# Tuning a nanobody against a mycobacterial cutinase family protein

The target was a cutinase family protein from Mycobacterium avium, possibly just one domain of it: SPPPADGANDARDHIAEMVDRCPSTRLVLGGFSQGAAAVSMLAGVPPVGQRIGNFGSAPPLDPGLASKIAAVAVFGNPGNRFNTPLSTTGAFAGRAIDLCSDGDPVCVVGGRDRDAHHVYEDPPYPAQAAGFIAGRV

The starting binder was a 114-residue nanobody: QVQLVESGGGLVQAEGSLRLSCLVSGDTSMDHTLGWYRQAPGKQREFVARISGEGSTFYADSVRGRFTISKDNSKKTLYLQMGSLQPEDTAVYYCRLPSEDGYWGQGTQVTVSS

Backbone model:
Amino acid sequence: SPPPADGANDARDHIAEMVDRCPSTRLVLGGFSQGAAAVSMLAGVPPVGQRIGNFGSAPPLDPGLASKIAAVAVFGNPGNRFNTPLSTTGAFAGRAIDLCSDGDPVCVVGGRDRDAHHVYEDPPYPAQAAGFIAGRV
Amino acid sequence: QVQLVESGGGLVQAEGSLRLSCLVSGDTSMDHTLGWYRQAPGKQREFVARISGEGSTFYADSVRGRFTISKDNSKKTLYLQMGSLQPEDTAVYYCRLPSEDGYWGQGTQVTVSS
Repeated sequence: SPPPADGANDARDHIAEMVDRCPSTRLVLGGFSQGAAAVSMLAGVPPVGQRIGNFGSAPPLDPGLASKIAAVAVFGNPGNRFNTPLSTTGAFAGRAIDLCSDGDPVCVVGGRDRDAHHVYEDPPYPAQAAGFIAGRV
Repeated sequence: QVQLVESGGGLVQAEGSLRLSCLVSGDTSMDHTLGWYRQAPGKQREFVARISGEGSTFYADSVRGRFTISKDNSKKTLYLQMGSLQPEDTAVYYCRLPSEDGYWGQGTQVTVSS
């Protein structure tokens, strides 16, 4: 897959276009795994601490665009291993839900169950994300 | 190379019970998340239950209290004990090892008559 920075830049361009066409729009962002890393970049949060690796680097959303994001839902967010979950860190703090399954090595320090990274399509995660989003749009 | 083979399906009367088994073979331990899914005719496959490598369980609302997922690590077997069965539980039941590649069994038919 392309690096998360490419995803962040594509999302930024799309958000800007949507807001330009519909200034009163309320947007929801989502991301799984590398997609969560892309959303972290938009929030101004390095997705793997200070390391860049093969993730790349992308600037955060301008504050005007960030204010149009009503809710964020991320799953398997690598930033959790660096104590930077989007629920409490960056531009979306207080309006993001950051879901990490038990044992998922991507988001749990010391996690060893790589299959745990692949259960986010199953309950309870979609309902938790949908419930969180519904309270904010 | 992981293979999953379900067994134990059949025809059962409403309110009855049935125990499904899933033999996990190949190069793996039972320290994985494993799950049961089901698909009724004409419907999308849906989640039934999951057990983590550590033994923690989670159930779909529709089966909580009636079904019990378990595993026997020494026999490399995943189980689903199904109780208080209803016609709505009629489906092909699949076990799954959710990984990037996603391994599925071929399924076992459960038919609940009224």

The site was an acidic patch of loops and short helices. The target's D102, D113, D115 and D122 supplied negative charge, while its V119, P123 and P124 offered nonpolar surface. The nanobody met this patch with all three CDR loops and with its framework residues Y37 and F47. Numbering runs sequentially along each chain, without an antibody scheme.

Nothing was measured in a lab: the structures were predicted, and every effect was judged from those predictions. Each trial mutated the best design so far, called the parent.

## CDR2 and its surroundings

The first trial was R50→N. In CDR2, R50 lay against the target's V119 and hydrogen-bonded to the backbone of P123. With this mutation in place, the binder was predicted to underperform the parent by a wide margin. It could not be placed reliably on the target. Asparagine is probably too short to span both contacts, and it gives up a positive charge facing an acidic surface.

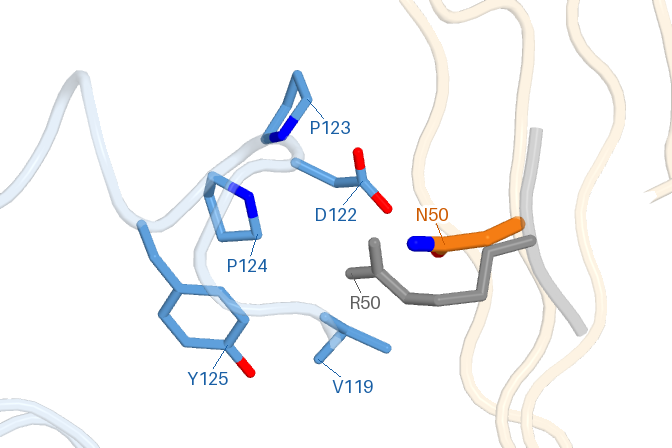
R50→N is shown near the target's V119 and P123, with the old side chain in gray, the new one in orange and target residues in blue. Here and below, any dashes link polar atoms that lie close in one sampled model; some don't hold up in repeat predictions, and the text doesn't count them.

Next came R50→M together with E54→N. Also in CDR2, E54 sat close to the target's D102, one negative charge beside another. Modelled binding was far weaker than for the parent, and the binding position was again uncertain. Any benefit from removing the repulsion was presumably outweighed by losing the arginine, though this pair could not separate the two effects.

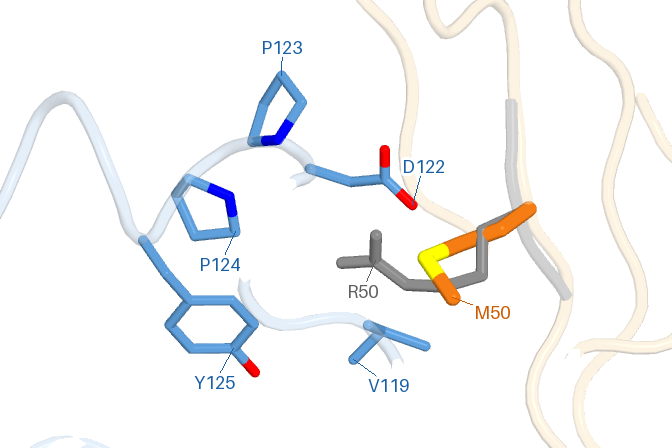
R50→M is shown near the target's V119 and P123, with the variant laid onto the parent's pose.

The third trial paired E54→Q with L97→M in CDR3, where leucine only grazed the target's D115. The prediction classed this mutant as affinity-enhancing, and it became the parent. Q54 made no lasting contact with the target, and M97 remained at the edge of D115. Relief of the repulsion with D102 is a plausible explanation, but neither mutation was tested alone.

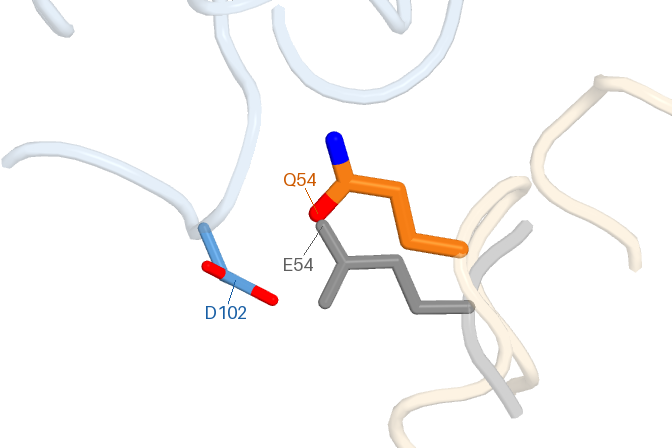
E54→Q is shown beside the target's D102.

R50→M was then tried by itself, replacing the side chain that bridged the target's V119 and P123. Predicted affinity fell sharply, and no dependable docking arrangement emerged. Methionine keeps much of arginine's length and its nonpolar stem, so the charged, hydrogen-bonding tip was probably what mattered.

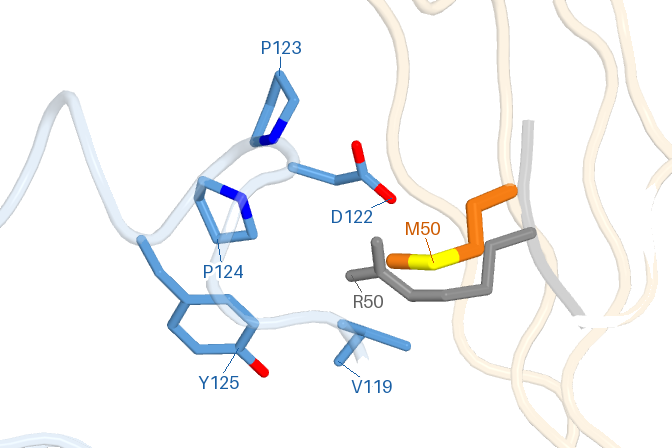
R50→M is shown near the target's V119, D122 and P123.

## The proline pair and neighboring contacts

F58→Q changed a CDR2 ring that rested on the target's P123 and P124. Carrying it, the binder was expected to attach less firmly, and its placement became uncertain. Aromatic faces pack well against proline rings, and a flexible, polar glutamine is probably a poor substitute.

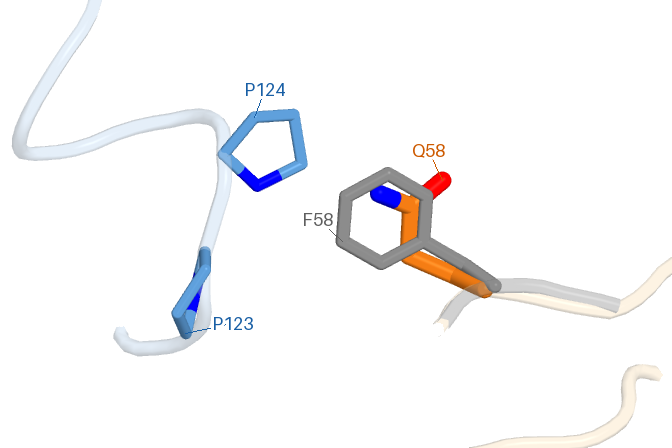
F58→Q is shown next to the target's P123 and P124.

The next trial changed that same ring with F58→Y and added S99→G in CDR3, where serine lightly brushed the target's D115 and H118. In the model, this binder appeared to match the parent, which was retained. Y58 still covered both prolines, and G99 stayed as peripheral as the serine had been.

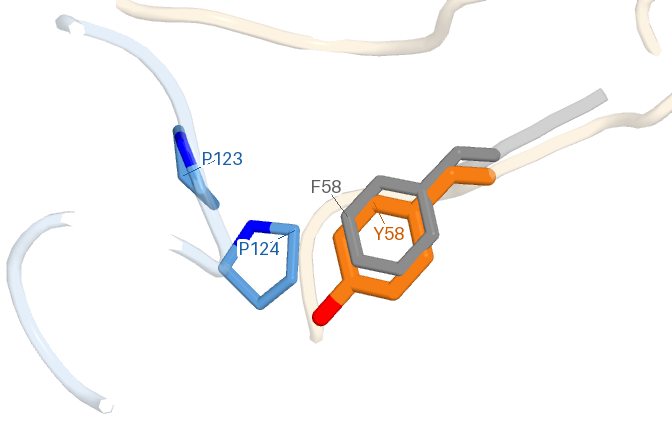
F58→Y is shown against the target's P123 and P124.

T33→S removed a methyl group in CDR1, where threonine hydrogen-bonded to the target's D113 and pressed against D115. Computed binding was weaker than for the parent. S33 kept the bond to D113 and formed a backbone bond to D115, but lost the packing. Elsewhere, the binder's R50 traded its bond to P123 for a salt bridge with D122, and F58 came off both prolines. The methyl group may have helped seat the whole nanobody.

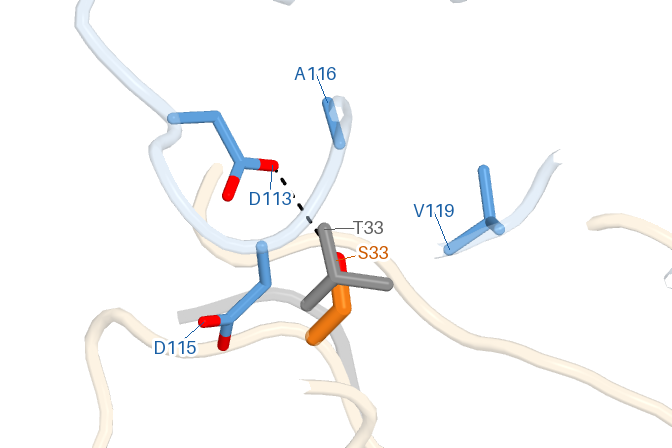
T33→S is shown near the target's D113 and D115.

R50→T was then combined with R96→Y. R50 held the target's V119 and P123, whereas R96 in CDR3 only skimmed D122. The mutant was predicted to be strongly affinity-reducing, with no trustworthy position on the target. That fit the other replacements of R50, although the share due to R96→Y remained unknown.

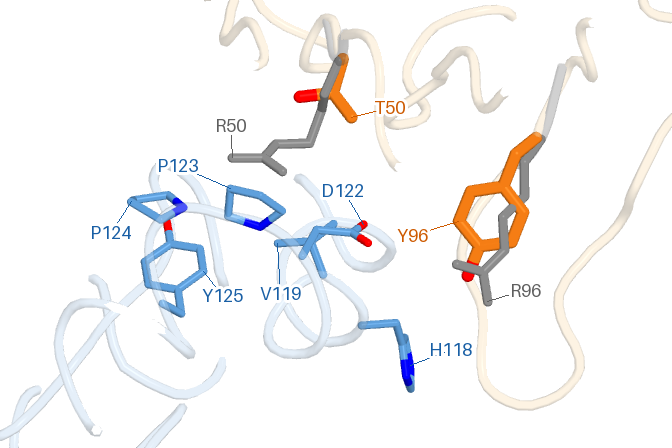
R50→T and R96→Y are shown near the target's V119, D122 and P123, with the variant laid onto the parent's pose.

F58→Y was next tested alone at the proline contact. Modelled affinity held steady, and the parent stayed in place. Tyrosine packed on the target's P123 and P124 as phenylalanine had, its hydroxyl adding no evident benefit. By comparison with the earlier pair, S99→G had probably mattered little too.

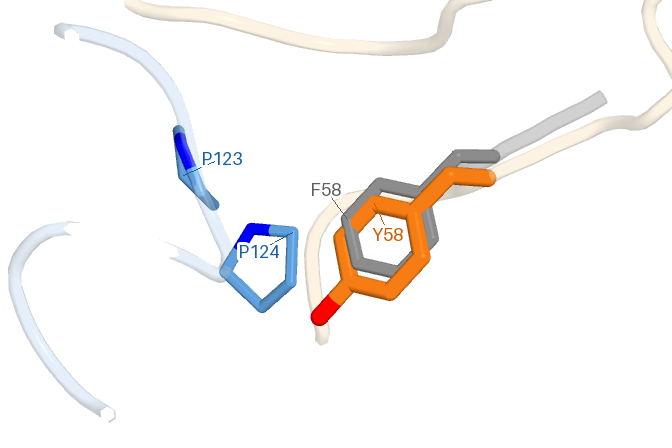
F58→Y is shown beside the target's P123 and P124.

## CDR3 beside V119

M97→T and P98→D changed adjacent binder residues. M97 had minimal contact with the target's D115, while P98 sat against V119. Carrying both mutations, the binder was predicted to hold on less firmly. T97 remained marginal, and D98 left V119 and only brushed D115 and H118, although the binder's S99 gained a backbone hydrogen bond to D115. Trading a nonpolar contact for a carboxylate near an acidic residue was a likely cost, but the two mutations were not separated.

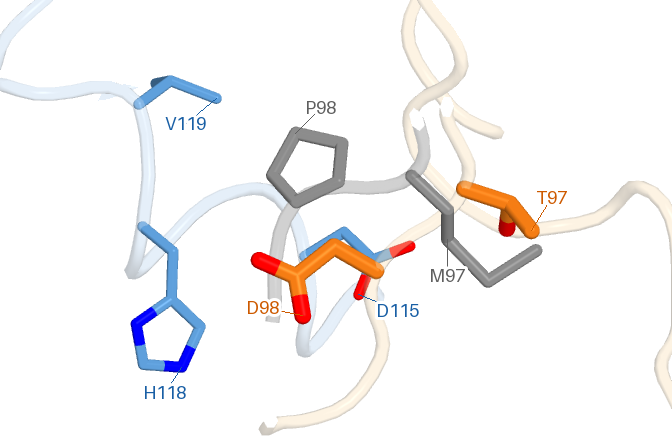
M97→T and P98→D are shown near the target's D115, H118 and V119.

## Across CDR2, from D102 to the prolines

S52→Y enlarged a small CDR2 residue that scarcely reached the target's D102 and D113. With it in place, the binder was predicted to outbind the parent, and it was carried forward. Y52 packed against D102 and A116 and hydrogen-bonded to the target's Y125. The ring apparently filled space that serine had left empty, bringing its hydroxyl within reach of a partner.

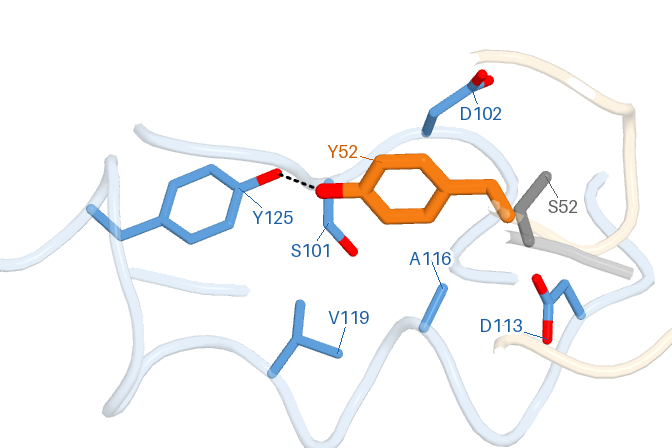
S52→Y is shown among the target's D102, A116 and Y125.

F58→I put a branched aliphatic side chain in place of the ring on the target's P123 and P124. Binding was computed to be weaker than for the new parent. I58 made only glancing contact with the prolines. Since glutamine had also fared poorly while tyrosine was tolerated, the position seemed to need a broad aromatic face, beyond simple hydrophobicity.

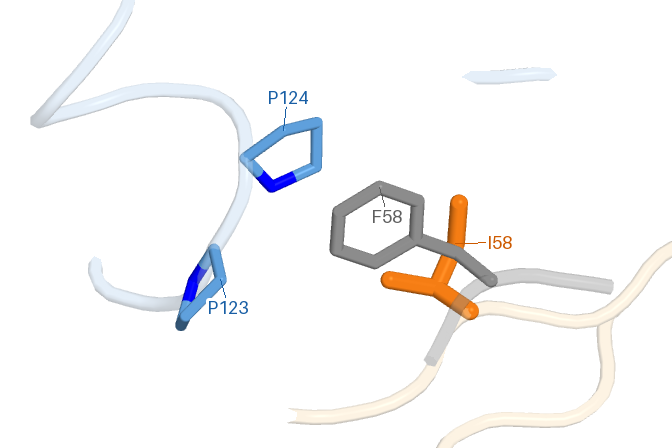
F58→I is shown next to the target's P123 and P124.

Y52→D replaced the tyrosine that contacted the target's D102, A116 and Y125. The prediction classed it as strongly affinity-reducing. D52 lost those contacts and brought its negative charge close to the target's D113. The binder's T33 and G53 also lost their hydrogen bonds to D113, though T33 gained a backbone bond to D115. Repulsion probably compounded the loss of the ring by disturbing this network.

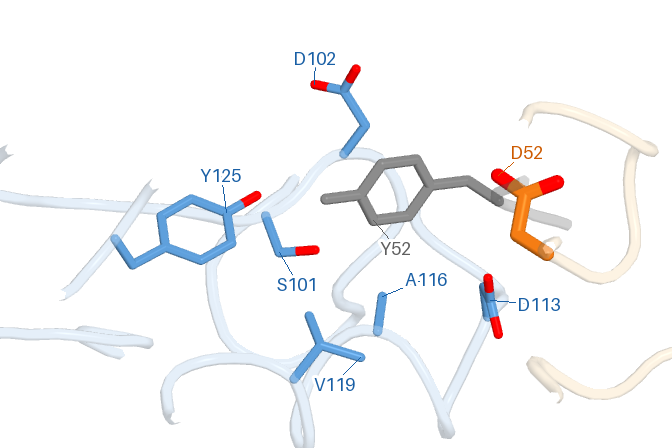
Y52→D is shown near the target's D102, D113 and Y125.

F58→Y, at the ring covering the target's P123 and P124, was then tried in the parent containing Y52. Predicted affinity was essentially unchanged, and F58 was kept. Tyrosine again rested on both prolines, suggesting that the two aromatics were interchangeable here.

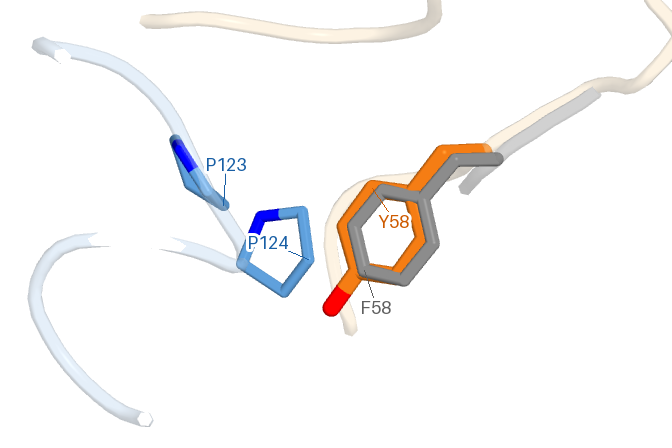
F58→Y is shown over the target's P123 and P124.

## CDR3 beside D115 and H118

S99→A removed a hydroxyl from a binder residue at the fringe of the target's D115 and H118. Carrying it, the binder was expected to attach about as firmly as the parent, so serine stayed. A99 made the same faint contacts, suggesting that the hydroxyl contributed little in this parent.

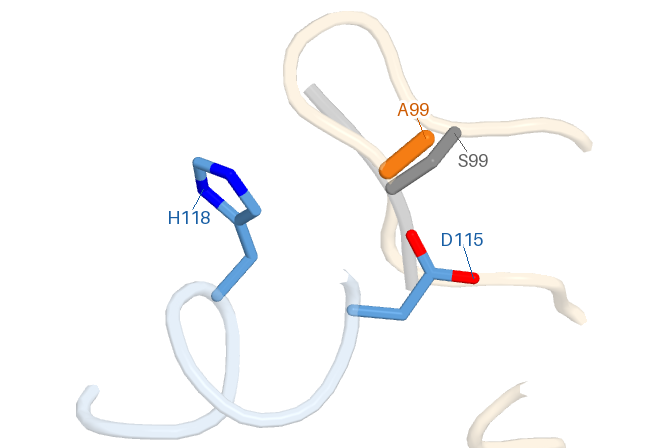
S99→A is shown near the target's D115 and H118.

E100→L replaced a CDR3 glutamate that leaned on the target's H118. With this mutation, the binder appeared in the model to outbind the parent, and it was kept. L100 itself had no persistent target contact. Instead, the binder's P98 gained packing on D115, and S99 hydrogen-bonded to D115 through both backbone and side chain. Removing a negative charge may have let the loop settle closer to the acidic surface.

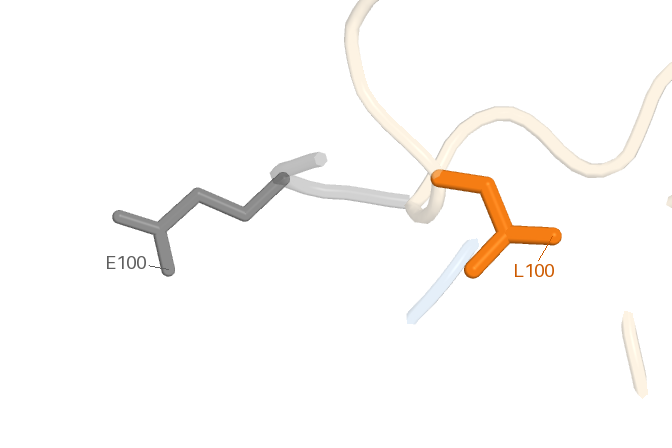
E100→L is shown with the old binder laid onto the new pose, with no target residue close enough to be drawn.

## What this target wants

The best design carried S52→Y, E54→Q, L97→M and E100→L. It was predicted to bind far better than the starting nanobody, with a confidently modelled interface.

Its sequence was: QVQLVESGGGLVQAEGSLRLSCLVSGDTSMDHTLGWYRQAPGKQREFVARIYGQGSTFYADSVRGRFTISKDNSKKTLYLQMGSLQPEDTAVYYCRMPSLDGYWGQGTQVTVSS

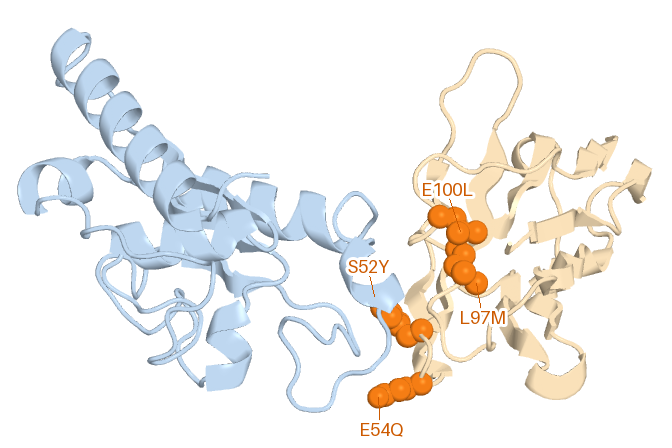
The final complex is shown with the target in pale blue, the binder in pale orange and the side chains that differ from the start as orange spheres.

The predictions favored arginine at binder position 50, reaching across the target's V119 to the backbone of P123, and phenylalanine or tyrosine at 58, covering the proline pair. They favored tyrosine at 52 against the target's D102 and Y125, and threonine at 33 for bonding to D113 while packing on D115. Proline at 98 looked worth keeping, although it was only changed in a pair.

The binder's H32 against D115, and its Y37 and F47 around D122, were present at both start and finish but never tested. S99 tolerated replacement, but only before it formed its final hydrogen bonds to D115.

The predictions argued against replacing R50, losing the aromatic ring at 58, or placing negative charge near the target's aspartates. Both variants that introduced an aspartate fared worse, and the best design had neutral residues in place of the glutamates at 54 and 100.